# Side-chain changes in an antibody Fv modelled against SdhE

A histidine, lying beside a lysine in a helix, marks a largely helical site on the FAD assembly factor SdhE from Alphaproteobacteria. The binder is an antibody Fv, numbered sequentially along each chain; residues labelled heavy or light belong to it. However plausible, the structures and binding effects described here are computed, not measured.

Target sequence: MTDDLEAARKRLSYRAHHRGTKEMDLILGPFADLFLPGYDATKLARFEAVLDQSDADLLSWVTGQSPLGQGADIELLGEVVAFAHKGLAK

Starting design: VH: EVQLVESGGGLVQPGGSLRLSCAASGFYVYYYEMHWVRQAPGKGLEWVASILPIGGETYYADSVKGRFTISADTSKNTAYLQMNSLRAEDTAVYYCARFIKIPVLKHFSAYWGQGTLVTVSS VL: DIQMTQSPSSLSASVGDRVTITCRASQSIDDGLAWYQQKPGKAPKLLIYSADTLESGVPSRFSGSRSGTDFTLTISSLQPEDFATYYCQQYEFDIYTFGEGTKVEIK

A model of the two together, with the target as the first chain:
């Protein structure tokens, strides 16, 4: 189906808005709303890998409490941090 | 491990120039606000400048506008402070810092380097 | 320009005393206020952010509070290791501003 990409965007947007923590919902949900419409299949796969991380790890990286772990998607996590810093959530 | 290592401090004459470097590891400077904060001997902390490289946004304290330029080289993961037209009152320890604020979470964190001394003297 | 007026400039106190340091912002900064401790020869150490949130690893004898544009750092029972200079910092805007500092001396 030519809409498989759009189905993936909707699924990942839902996951971004329905984390186990309020803090990560408030960051990842709005991030997904803004950026996922423009992502191709490769970027969506990278974002899915970010969403597969635990909320504790993601929050620690976003707040700068821990350095990025080996194998982390430094570029994408950096975009999430920059988004959160600018306050574009609304 | 996050690290910030300042270098480039030293003795310089009034009217001279000096470039400070802040080499970062454990994160990409491109995505974070990088700051310079100075402290004159026996005095308080004074914020000097900041850069957010991803947006190209820079800000300066009035005391240094027109004389100092903050920049970043993402290929070297390093922030810089170019200081021109130096004055005796610019004598200070210069700290590099990473400040992260997340307004929606009401969160703030700060990581500081060790500082580098700049002395402006005849 | 936003100004941060910190007081007192210095104080002397005994171990066990309650110590209070204040900062006043020249305009509203919401909760965008941090407190730092600095010991001689060292970089500042973050104690409190968002006016009243204690940084991880900081002893619970430190606390912060806000009333409008007035901010307070309290050390409930001063310890010998609390000899230091303390600074407030506003981070609400694009430029950042430190208070002048308060030197706490142990009698």
């Amino acid at each position: 189906m030519t809409d498989d990409l759009e189905a993936a965007r909707k699924r990942l947007s839902y996951r971004a808005h329905h984390r186990g923590t309020k803090e990560m919902d408030l960051i990842l949900g709005p991030f997904a709303d803004l950026f996922l419409p423009g992502y191709d299949a490769t970027k969506l796969a990278r974002f899915e890998a970010v969403l597969d991380q635990s909320d504790a790890d993601l929050l620690s990286w976003v707040t700068g409490q821990s350095p990025l772990g080996q194998g982390a998607d430094i570029e994408l996590l950096g975009e999430v941090v920059a988004f959160a810093h600018k306050g574009l959530a609304k | 491990e996050v690290q910030l290592v300042e270098s480039g401090g030293g003795l310089v004459q009034p009217g001279g120039s000096l470039r400070l470097s802040c080499a970062a590891s454990g994160f990409y400077v491109y995505y974070y606000e990088m700051h310079w904060v100075r402290q004159a001997p026996g005095k308080g902390l004074e914020w000097v400048a900041s850069i957010l490289p991803i947006g190209g946004e820079t800000y300066y304290a009035d005391s240094v506008k027109g004389r100092f330029t903050i920049s970043a080289d993402t290929s070297k993961n390093t922030a810089y402070l170019q200081m021109n037209s130096l004055r005796a009152e610019d004598t200070a320890v210069y700290y590099c810092a990473r400040f992260i604020k997340i307004p929606v979470l009401k969160h703030f964190s700060a990581y500081w380097g060790q500082g580098t001394l700049v002395t402006v003297s005849s | 320009d936003i100004q941060m007026t910190q007081s007192p400039s210095s104080l002397s106190a005994s171990v066990g005393d309650r110590v209070t340091i204040t900062c006043r912002a020249s305009q509203s900064i919401d909760d965008g206020l941090a407190w730092y401790q600095q010991k001689p020869g060292k970089a500042p150490k973050l104690l409190i952010y968002s006016a009243d949130t204690l940084e991880s690893g900081v002893p619970s004898r430190f606390s912060g509070s806000r009333s409008g544009t007035d901010f307070t750092l309290t050390i409930s029972s001063l310890q010998p290791e609390d000899f230091a200079t303390y600074y407030c910092q506003q981070y609400e805007f694009d430029i950042y501003t430190f208070g002048e500092g308060t030197k706490v001396e142990i009698k």

Each trial modifies the running best, initially the starting design, and is compared with it.

## Trial 1

The changes are heavy Leu52Gln, Ile102Ser, His107Gln and Ser109Gln. Heavy Leu52 rests against target Lys86, and heavy Ile102 against target Val62, Thr63 and Ala84. Heavy His107 and Ser109 hydrogen-bond to the target Thr63 backbone.

This mutant should bind far less avidly than the running best. No reliable pose emerges. Trading two nonpolar contacts for polar side chains may be costly, although no single change can be blamed.

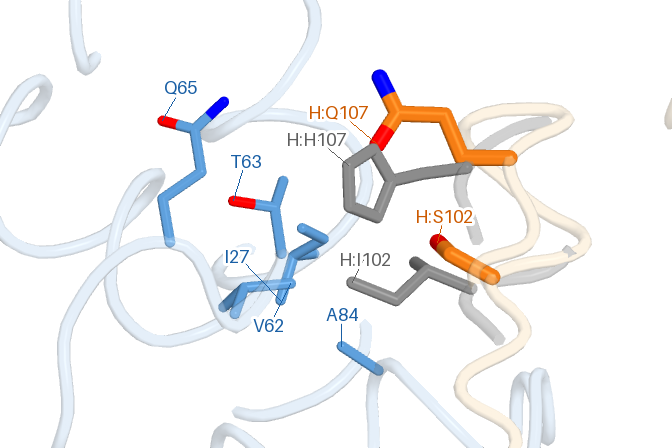
Heavy Ile102Ser and His107Gln near target Val62, Thr63 and Ala84, with old side chains gray, new ones orange and target residues blue. Here and below, any dashes link polar atoms that lie close in one sampled model; a bond that most other predictions lack is treated as absent in the text.

## Trial 2

The changes are heavy Tyr32Trp, Leu52Lys and Arg98Gln. The original residues respectively touch target Val81, touch target Lys86 and hydrogen-bond to the target Gly64 backbone.

As a result, predicted affinity decreases sharply. The complex cannot be modelled with confidence. Heavy Lys52 could repel target Lys86, and the larger tryptophan could crowd its surroundings.

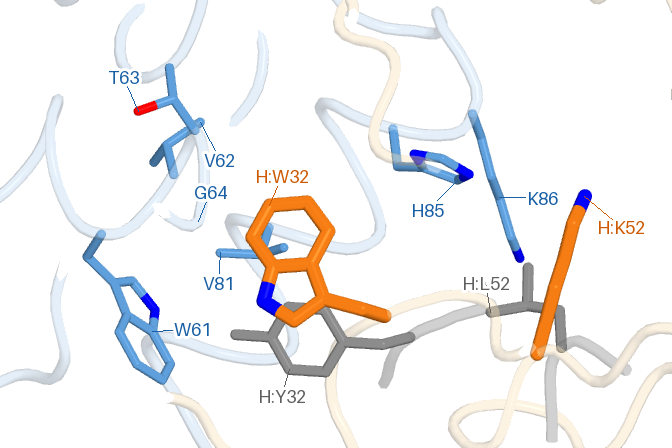
Heavy Tyr32Trp and Leu52Lys near target Val81, His85 and Lys86.

## Trial 3

The changes are heavy Tyr28Pro, Gly55Ser, Gly56Arg and Ile100Val. Heavy Tyr28 lies against target Ile74, heavy Gly55 grazes target Lys86, and heavy Gly56 has no lasting contact. Heavy Ile100 brushes target Val62, Thr63, Gly64 and His85.

With these changes, the binder is expected to bind about as tightly, and they are not kept. Heavy Pro28 meets target Leu68, heavy Val100 meets target Thr63 and His85, and heavy Ser55 and Arg56 stay clear. Small gains and losses may cancel.

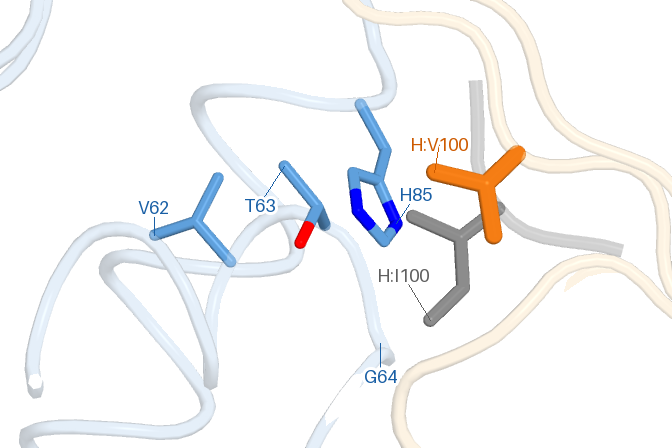
Heavy Ile100Val near target Val62, Thr63, Gly64 and His85.

## Trial 4

The changes are heavy Glu33Asp, Ile54Leu and Val104Trp. Heavy Glu33 hydrogen-bonds to target His85, while heavy Ile54 and Val104 contact target Ala82 and Leu26, respectively.

Affinity for the target will probably fall steeply. With no dependable pose, the cause is uncertain: aspartate may be too short, or tryptophan too bulky for the space beside target Leu26.

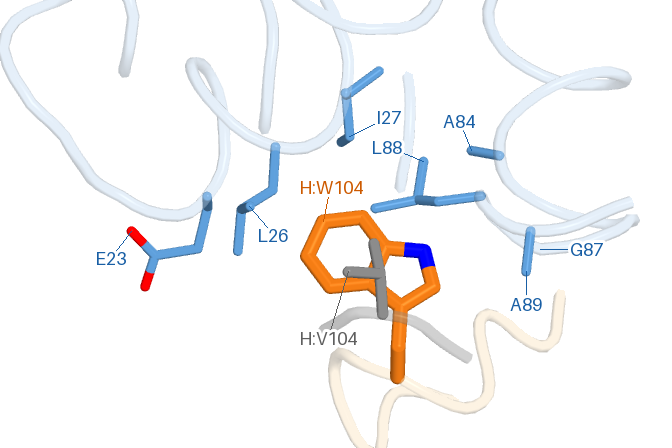
Heavy Val104Trp near target Glu23, Leu26 and Ile27.

## Trial 5

The changes are heavy Gly26Asp, Tyr31Phe, Glu33Pro and Ser109Pro. Heavy Gly26 skims target Pro67 and Leu68, and heavy Tyr31 covers target Glu75, Gly78 and Glu79. Heavy Glu33 and Ser109 hydrogen-bond to target His85 and Thr63, respectively.

Predicted affinity is much worsened, and the binder's placement is unresolved. The prolines remove both hydrogen-bonding side chains and may also distort the backbone.

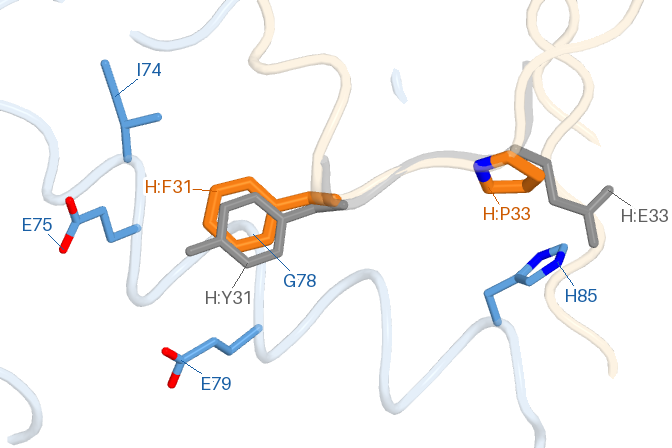
Heavy Tyr31Phe and Glu33Pro, laid onto the earlier design's pose, near target Glu75, Gly78, Glu79 and His85.

## Trial 6

The changes are heavy Tyr31His and Pro103Leu. Heavy Tyr31 spans target Glu75, Gly78 and Glu79, whereas heavy Pro103 only brushes target Ala84, His85 and Gly87.

For this pair, computed binding is lower. Heavy His31 touches target Leu68 and Gly78 but neither glutamate, and heavy Leu103 makes no stable contact, though heavy Ile102 gains target His85. The smaller ring may cover the helix less well, or the loop may miss its proline.

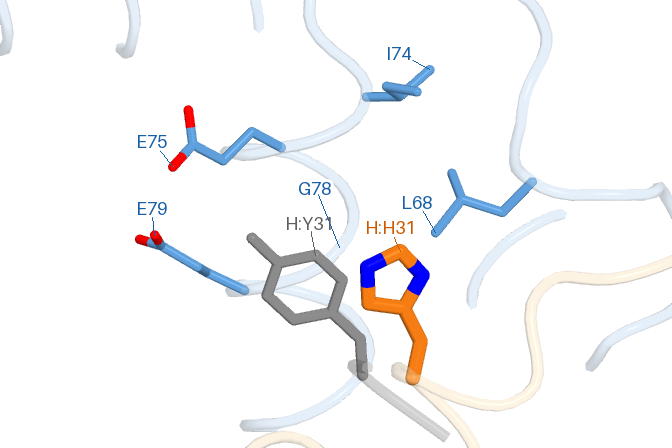
Heavy Tyr31His near target Leu68, Glu75, Gly78 and Glu79.

## Trial 7

The changes are heavy Tyr28Pro, Pro53Ala and His107Tyr. Heavy Tyr28 contacts target Ile74, and heavy Pro53 has no steady partner. Heavy His107 lies against target Thr63 and hydrogen-bonds to its backbone.

The mutant should bind more avidly and becomes the running best. Heavy Tyr107 preserves both interactions, heavy Pro28 grazes target Leu68 and Ile74, and heavy Ala53 stays clear. The contacts do not explain the gain; a broader ring or altered loop shape might contribute.

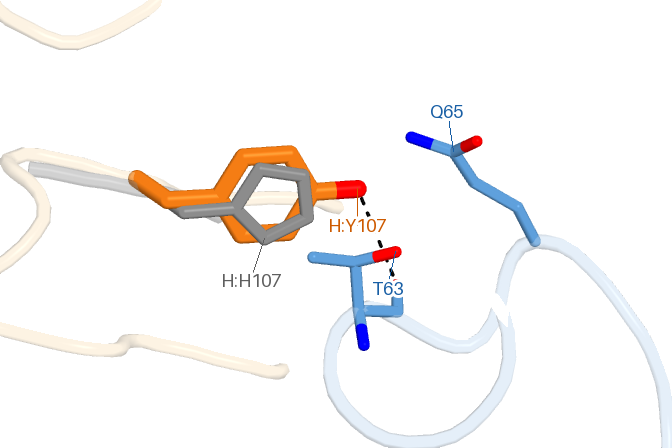
Heavy His107Tyr near target Thr63 and Gln65.

## Trial 8

The changes are heavy Lys101Gln and light Asp94Trp. Heavy Lys101 now only skims target Ala84 and His85, and light Asp94 forms a salt bridge with target Lys86.

Predicted affinity holds, so the running best stands. Heavy Gln101 contacts target Lys86 and makes a backbone-to-backbone hydrogen bond with it. Light Trp94 lies against target Lys86, Gly87 and Lys90. These additions may offset the lost salt bridge.

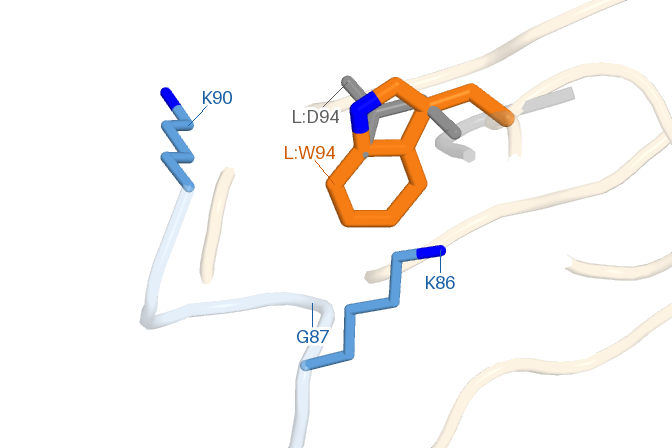
Light Asp94Trp near target Lys86, Gly87 and Lys90.

## Trial 9

The changes are heavy Glu57Asp, Pro103Asn and Tyr107Phe. Heavy Glu57 forms a salt bridge with target Lys86, heavy Pro103 brushes target Ala84 and His85, and heavy Tyr107 hydrogen-bonds to target Thr63.

The binder is expected to bind about as tightly, and the changes are dropped. Heavy Asp57 and Asn103 lose contact, while heavy Phe107 still rests on target Thr63 without the hydrogen bond. Neither lost polar interaction appears essential.

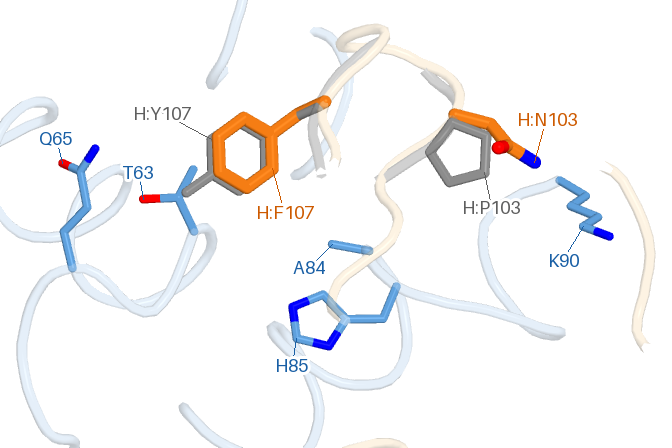
Heavy Tyr107Phe and Pro103Asn near target Thr63, Ala84 and His85.

## Trial 10

The changes are heavy Pro28Glu, Arg98Val and Leu105Val. Heavy Pro28 grazes target Leu68 and Ile74, heavy Arg98 hydrogen-bonds to the target Gly64 backbone, and heavy Leu105 contacts target Glu23 and Ile27.

Affinity will probably decrease greatly. No trustworthy pose is obtained. Possible causes include a charge beside nonpolar target residues, the missing arginine and the shorter reach of heavy Val105.

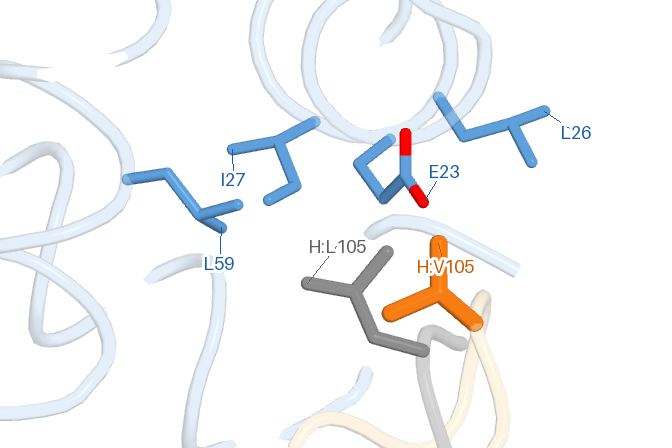
Heavy Leu105Val near target Glu23, Leu26, Ile27 and Leu59.

## Trial 11

The changes are heavy Ile102Val and light Asp94Gln. Heavy Ile102 sits among target Val62, Thr63, Ala84 and His85, and light Asp94 pairs with target Lys86.

Modelled affinity is improved, and both changes are carried forward. Heavy Val102 keeps target Val62 and Ala84, while light Gln94 has no persistent contact. Fewer contacts do not readily explain a gain, but valine may fit this nonpolar patch more comfortably.

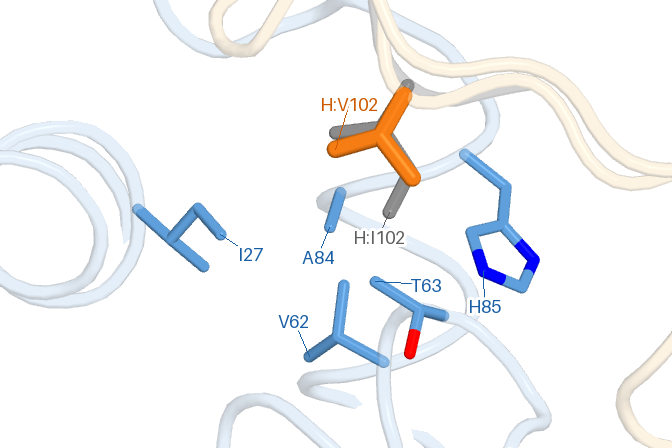
Heavy Ile102Val near target Val62, Thr63, Ala84 and His85.

## Trial 12

The changes are heavy Pro28Leu, Ile100Gln and Tyr107Leu. In the running best, heavy Pro28 contacts target Leu68, heavy Ile100 contacts target Thr63 and His85, and heavy Tyr107 lies against and hydrogen-bonds to target Thr63.

For this set, predicted binding is lower. Heavy Leu28 and Leu107 merely graze target Ile74 and Thr63, respectively. Heavy Gln100 keeps its neighbours and hydrogen-bonds to the target Val62 backbone. Heavy Tyr31 gains target Ile74 and Glu75, and heavy Tyr32 trades target His85 for a hydrogen bond to the target Trp61 backbone. The new bonds apparently fail to compensate for looser packing.

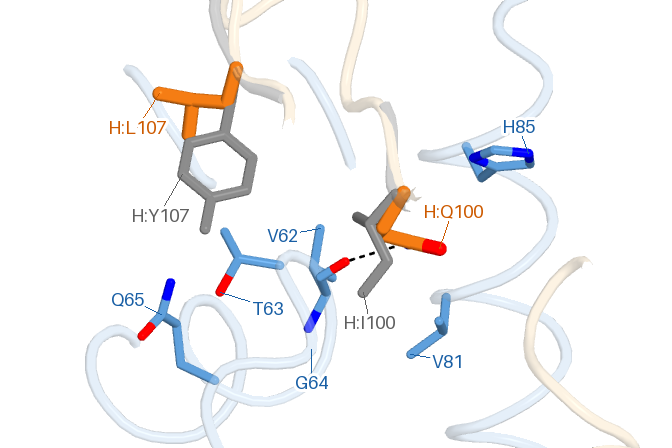
Heavy Ile100Gln and Tyr107Leu near target Val62, Thr63 and His85.

## Trial 13

The changes are heavy Tyr32Phe, Glu57Ile and Lys106Pro, with light Gln94Asp. Heavy Tyr32 contacts target Leu68, Val81 and His85, and heavy Glu57 pairs with target Lys86. Heavy Lys106 and light Gln94 have no steady partners.

This mutant should bind more avidly and becomes the running best. Heavy Phe32 keeps the same neighbours, heavy Ile57 brushes target Lys86 and Leu88, and heavy Pro106 stays clear. Light Asp94 and heavy Glu33 now form salt bridges with target Lys86. Heavy Leu105 shifts from target Ile27 to Leu59, heavy Pro103 leaves target Gly87, and heavy Tyr107 loses its hydrogen bond. Rearranged charge pairing, a less polar ring or a stiffer loop could each contribute.

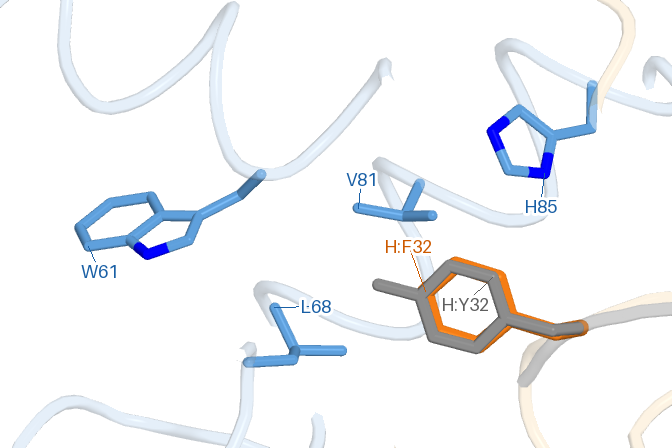
Heavy Tyr32Phe near target Trp61, Leu68, Val81 and His85.

## Trial 14

The changes are heavy Tyr31Arg and Tyr107Leu. Heavy Tyr31 covers target Leu68, Glu75 and Gly78, and heavy Tyr107 rests on target Thr63.

As a result, computed affinity drops sharply, and no convincing pose remains. Although arginine could in principle pair with target Glu75, losing both flat rings probably matters more.

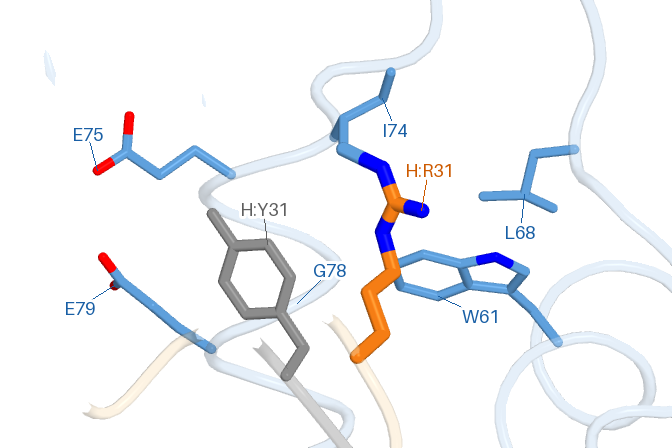
Heavy Tyr31Arg near target Leu68, Glu75, Gly78 and Glu79.

## Trial 15

The changes are heavy Gly26Asp and Ile57Leu. Heavy Gly26 skims target Pro67, and heavy Ile57 skims target Lys86 and Leu88.

The binder is expected to bind about as tightly, leaving the running best in place. Heavy Asp26 grazes target Pro67 and Leu68, and heavy Leu57 settles against target Lys86. Both positions seem peripheral enough to tolerate these changes.

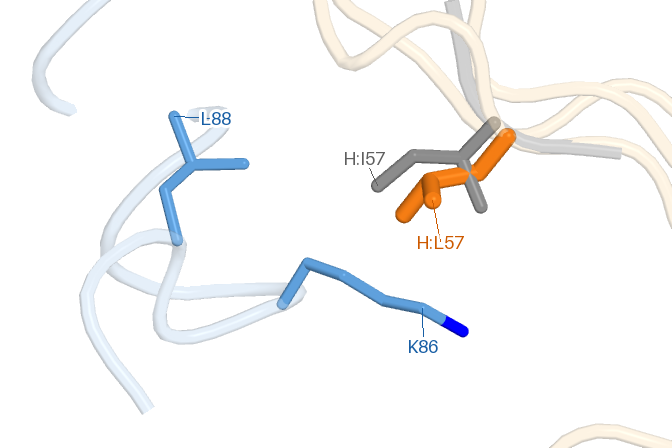
Heavy Ile57Leu near target Lys86 and Leu88.

## Trial 16

The changes are heavy Pro28Tyr and Ile100Val. Heavy Pro28 contacts target Leu68, and heavy Ile100 contacts target Thr63 and His85.

Affinity will probably decrease, so neither change is kept. Both new residues retain these partners, heavy Phe32 and Arg98 gain contact with target Gly64, and the arginine hydrogen-bonds to its backbone. The contacts do not account for the loss. If proline helps at heavy position 28 and valine hurts at 100, that would also fit the balance in trial 3.

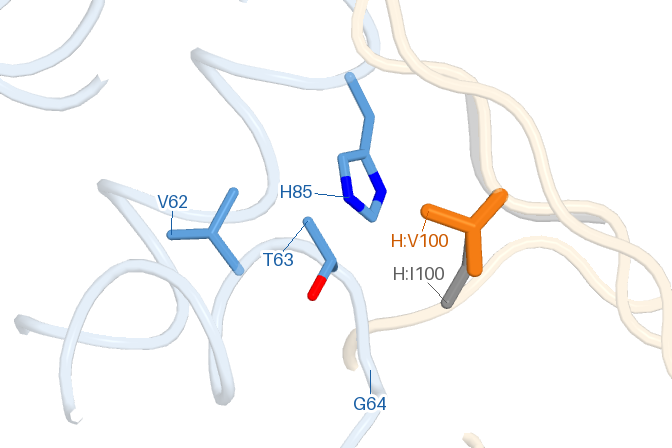
Heavy Ile100Val near target Val62, Thr63, Gly64 and His85.

## Final design and target preferences

The overall best is the design from trial 13, which has a confidently modelled interface and is predicted to bind far more tightly than the start. It carries heavy Tyr28Pro, Tyr32Phe, Pro53Ala, Glu57Ile, Ile102Val, Lys106Pro and His107Tyr; the light chain returns to its original sequence.

Final design: VH: EVQLVESGGGLVQPGGSLRLSCAASGFPVYYFEMHWVRQAPGKGLEWVASILAIGGITYYADSVKGRFTISADTSKNTAYLQMNSLRAEDTAVYYCARFIKVPVLPYFSAYWGQGTLVTVSS VL: DIQMTQSPSSLSASVGDRVTITCRASQSIDDGLAWYQQKPGKAPKLLIYSADTLESGVPSRFSGSRSGTDFTLTISSLQPEDFATYYCQQYEFDIYTFGEGTKVEIK

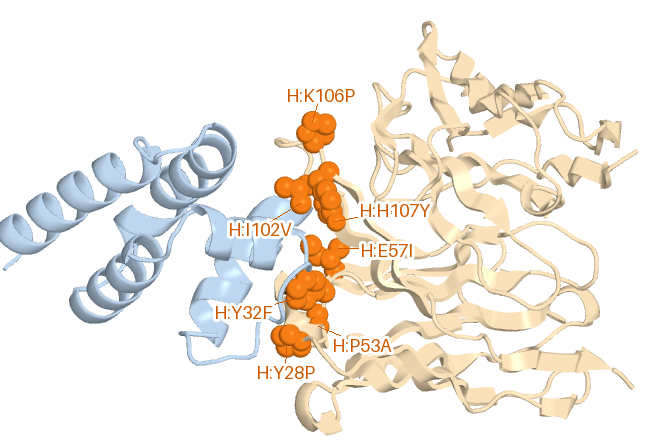
The final complex, with the target pale blue, the binder pale orange and side chains that differ from the start as orange spheres.

Because every trial combines changes, individual preferences are inferences. The predictions favor aromatic rings at three heavy positions: tyrosine at 31 over target Leu68, Glu75 and Gly78; phenylalanine at 32 against target Leu68, Val81 and His85; and tyrosine or phenylalanine at 107 on target Thr63, where the hydrogen bond seems optional.

They also favor compact nonpolar side chains. Heavy Pro28 meets target Leu68, heavy Ile54 meets target Glu79, Ala82 and Leu88, and heavy Ile100 meets target Thr63 and His85. Heavy Val102 fits against target Val62 and Ala84, while heavy Val104 and Leu105 cover target Leu26, Glu23 and Leu59. Target Lys86 is served by heavy Leu52 and two acids, heavy Glu33 and light Asp94, of which the latter appears replaceable.

The predictions argue against polar residues at heavy 52 or 102, tryptophan at heavy 32 or 104, leucine at heavy 107, and replacing heavy Tyr31, Glu33 or Arg98. Added contacts or hydrogen bonds alone do not reliably raise predicted affinity for this target.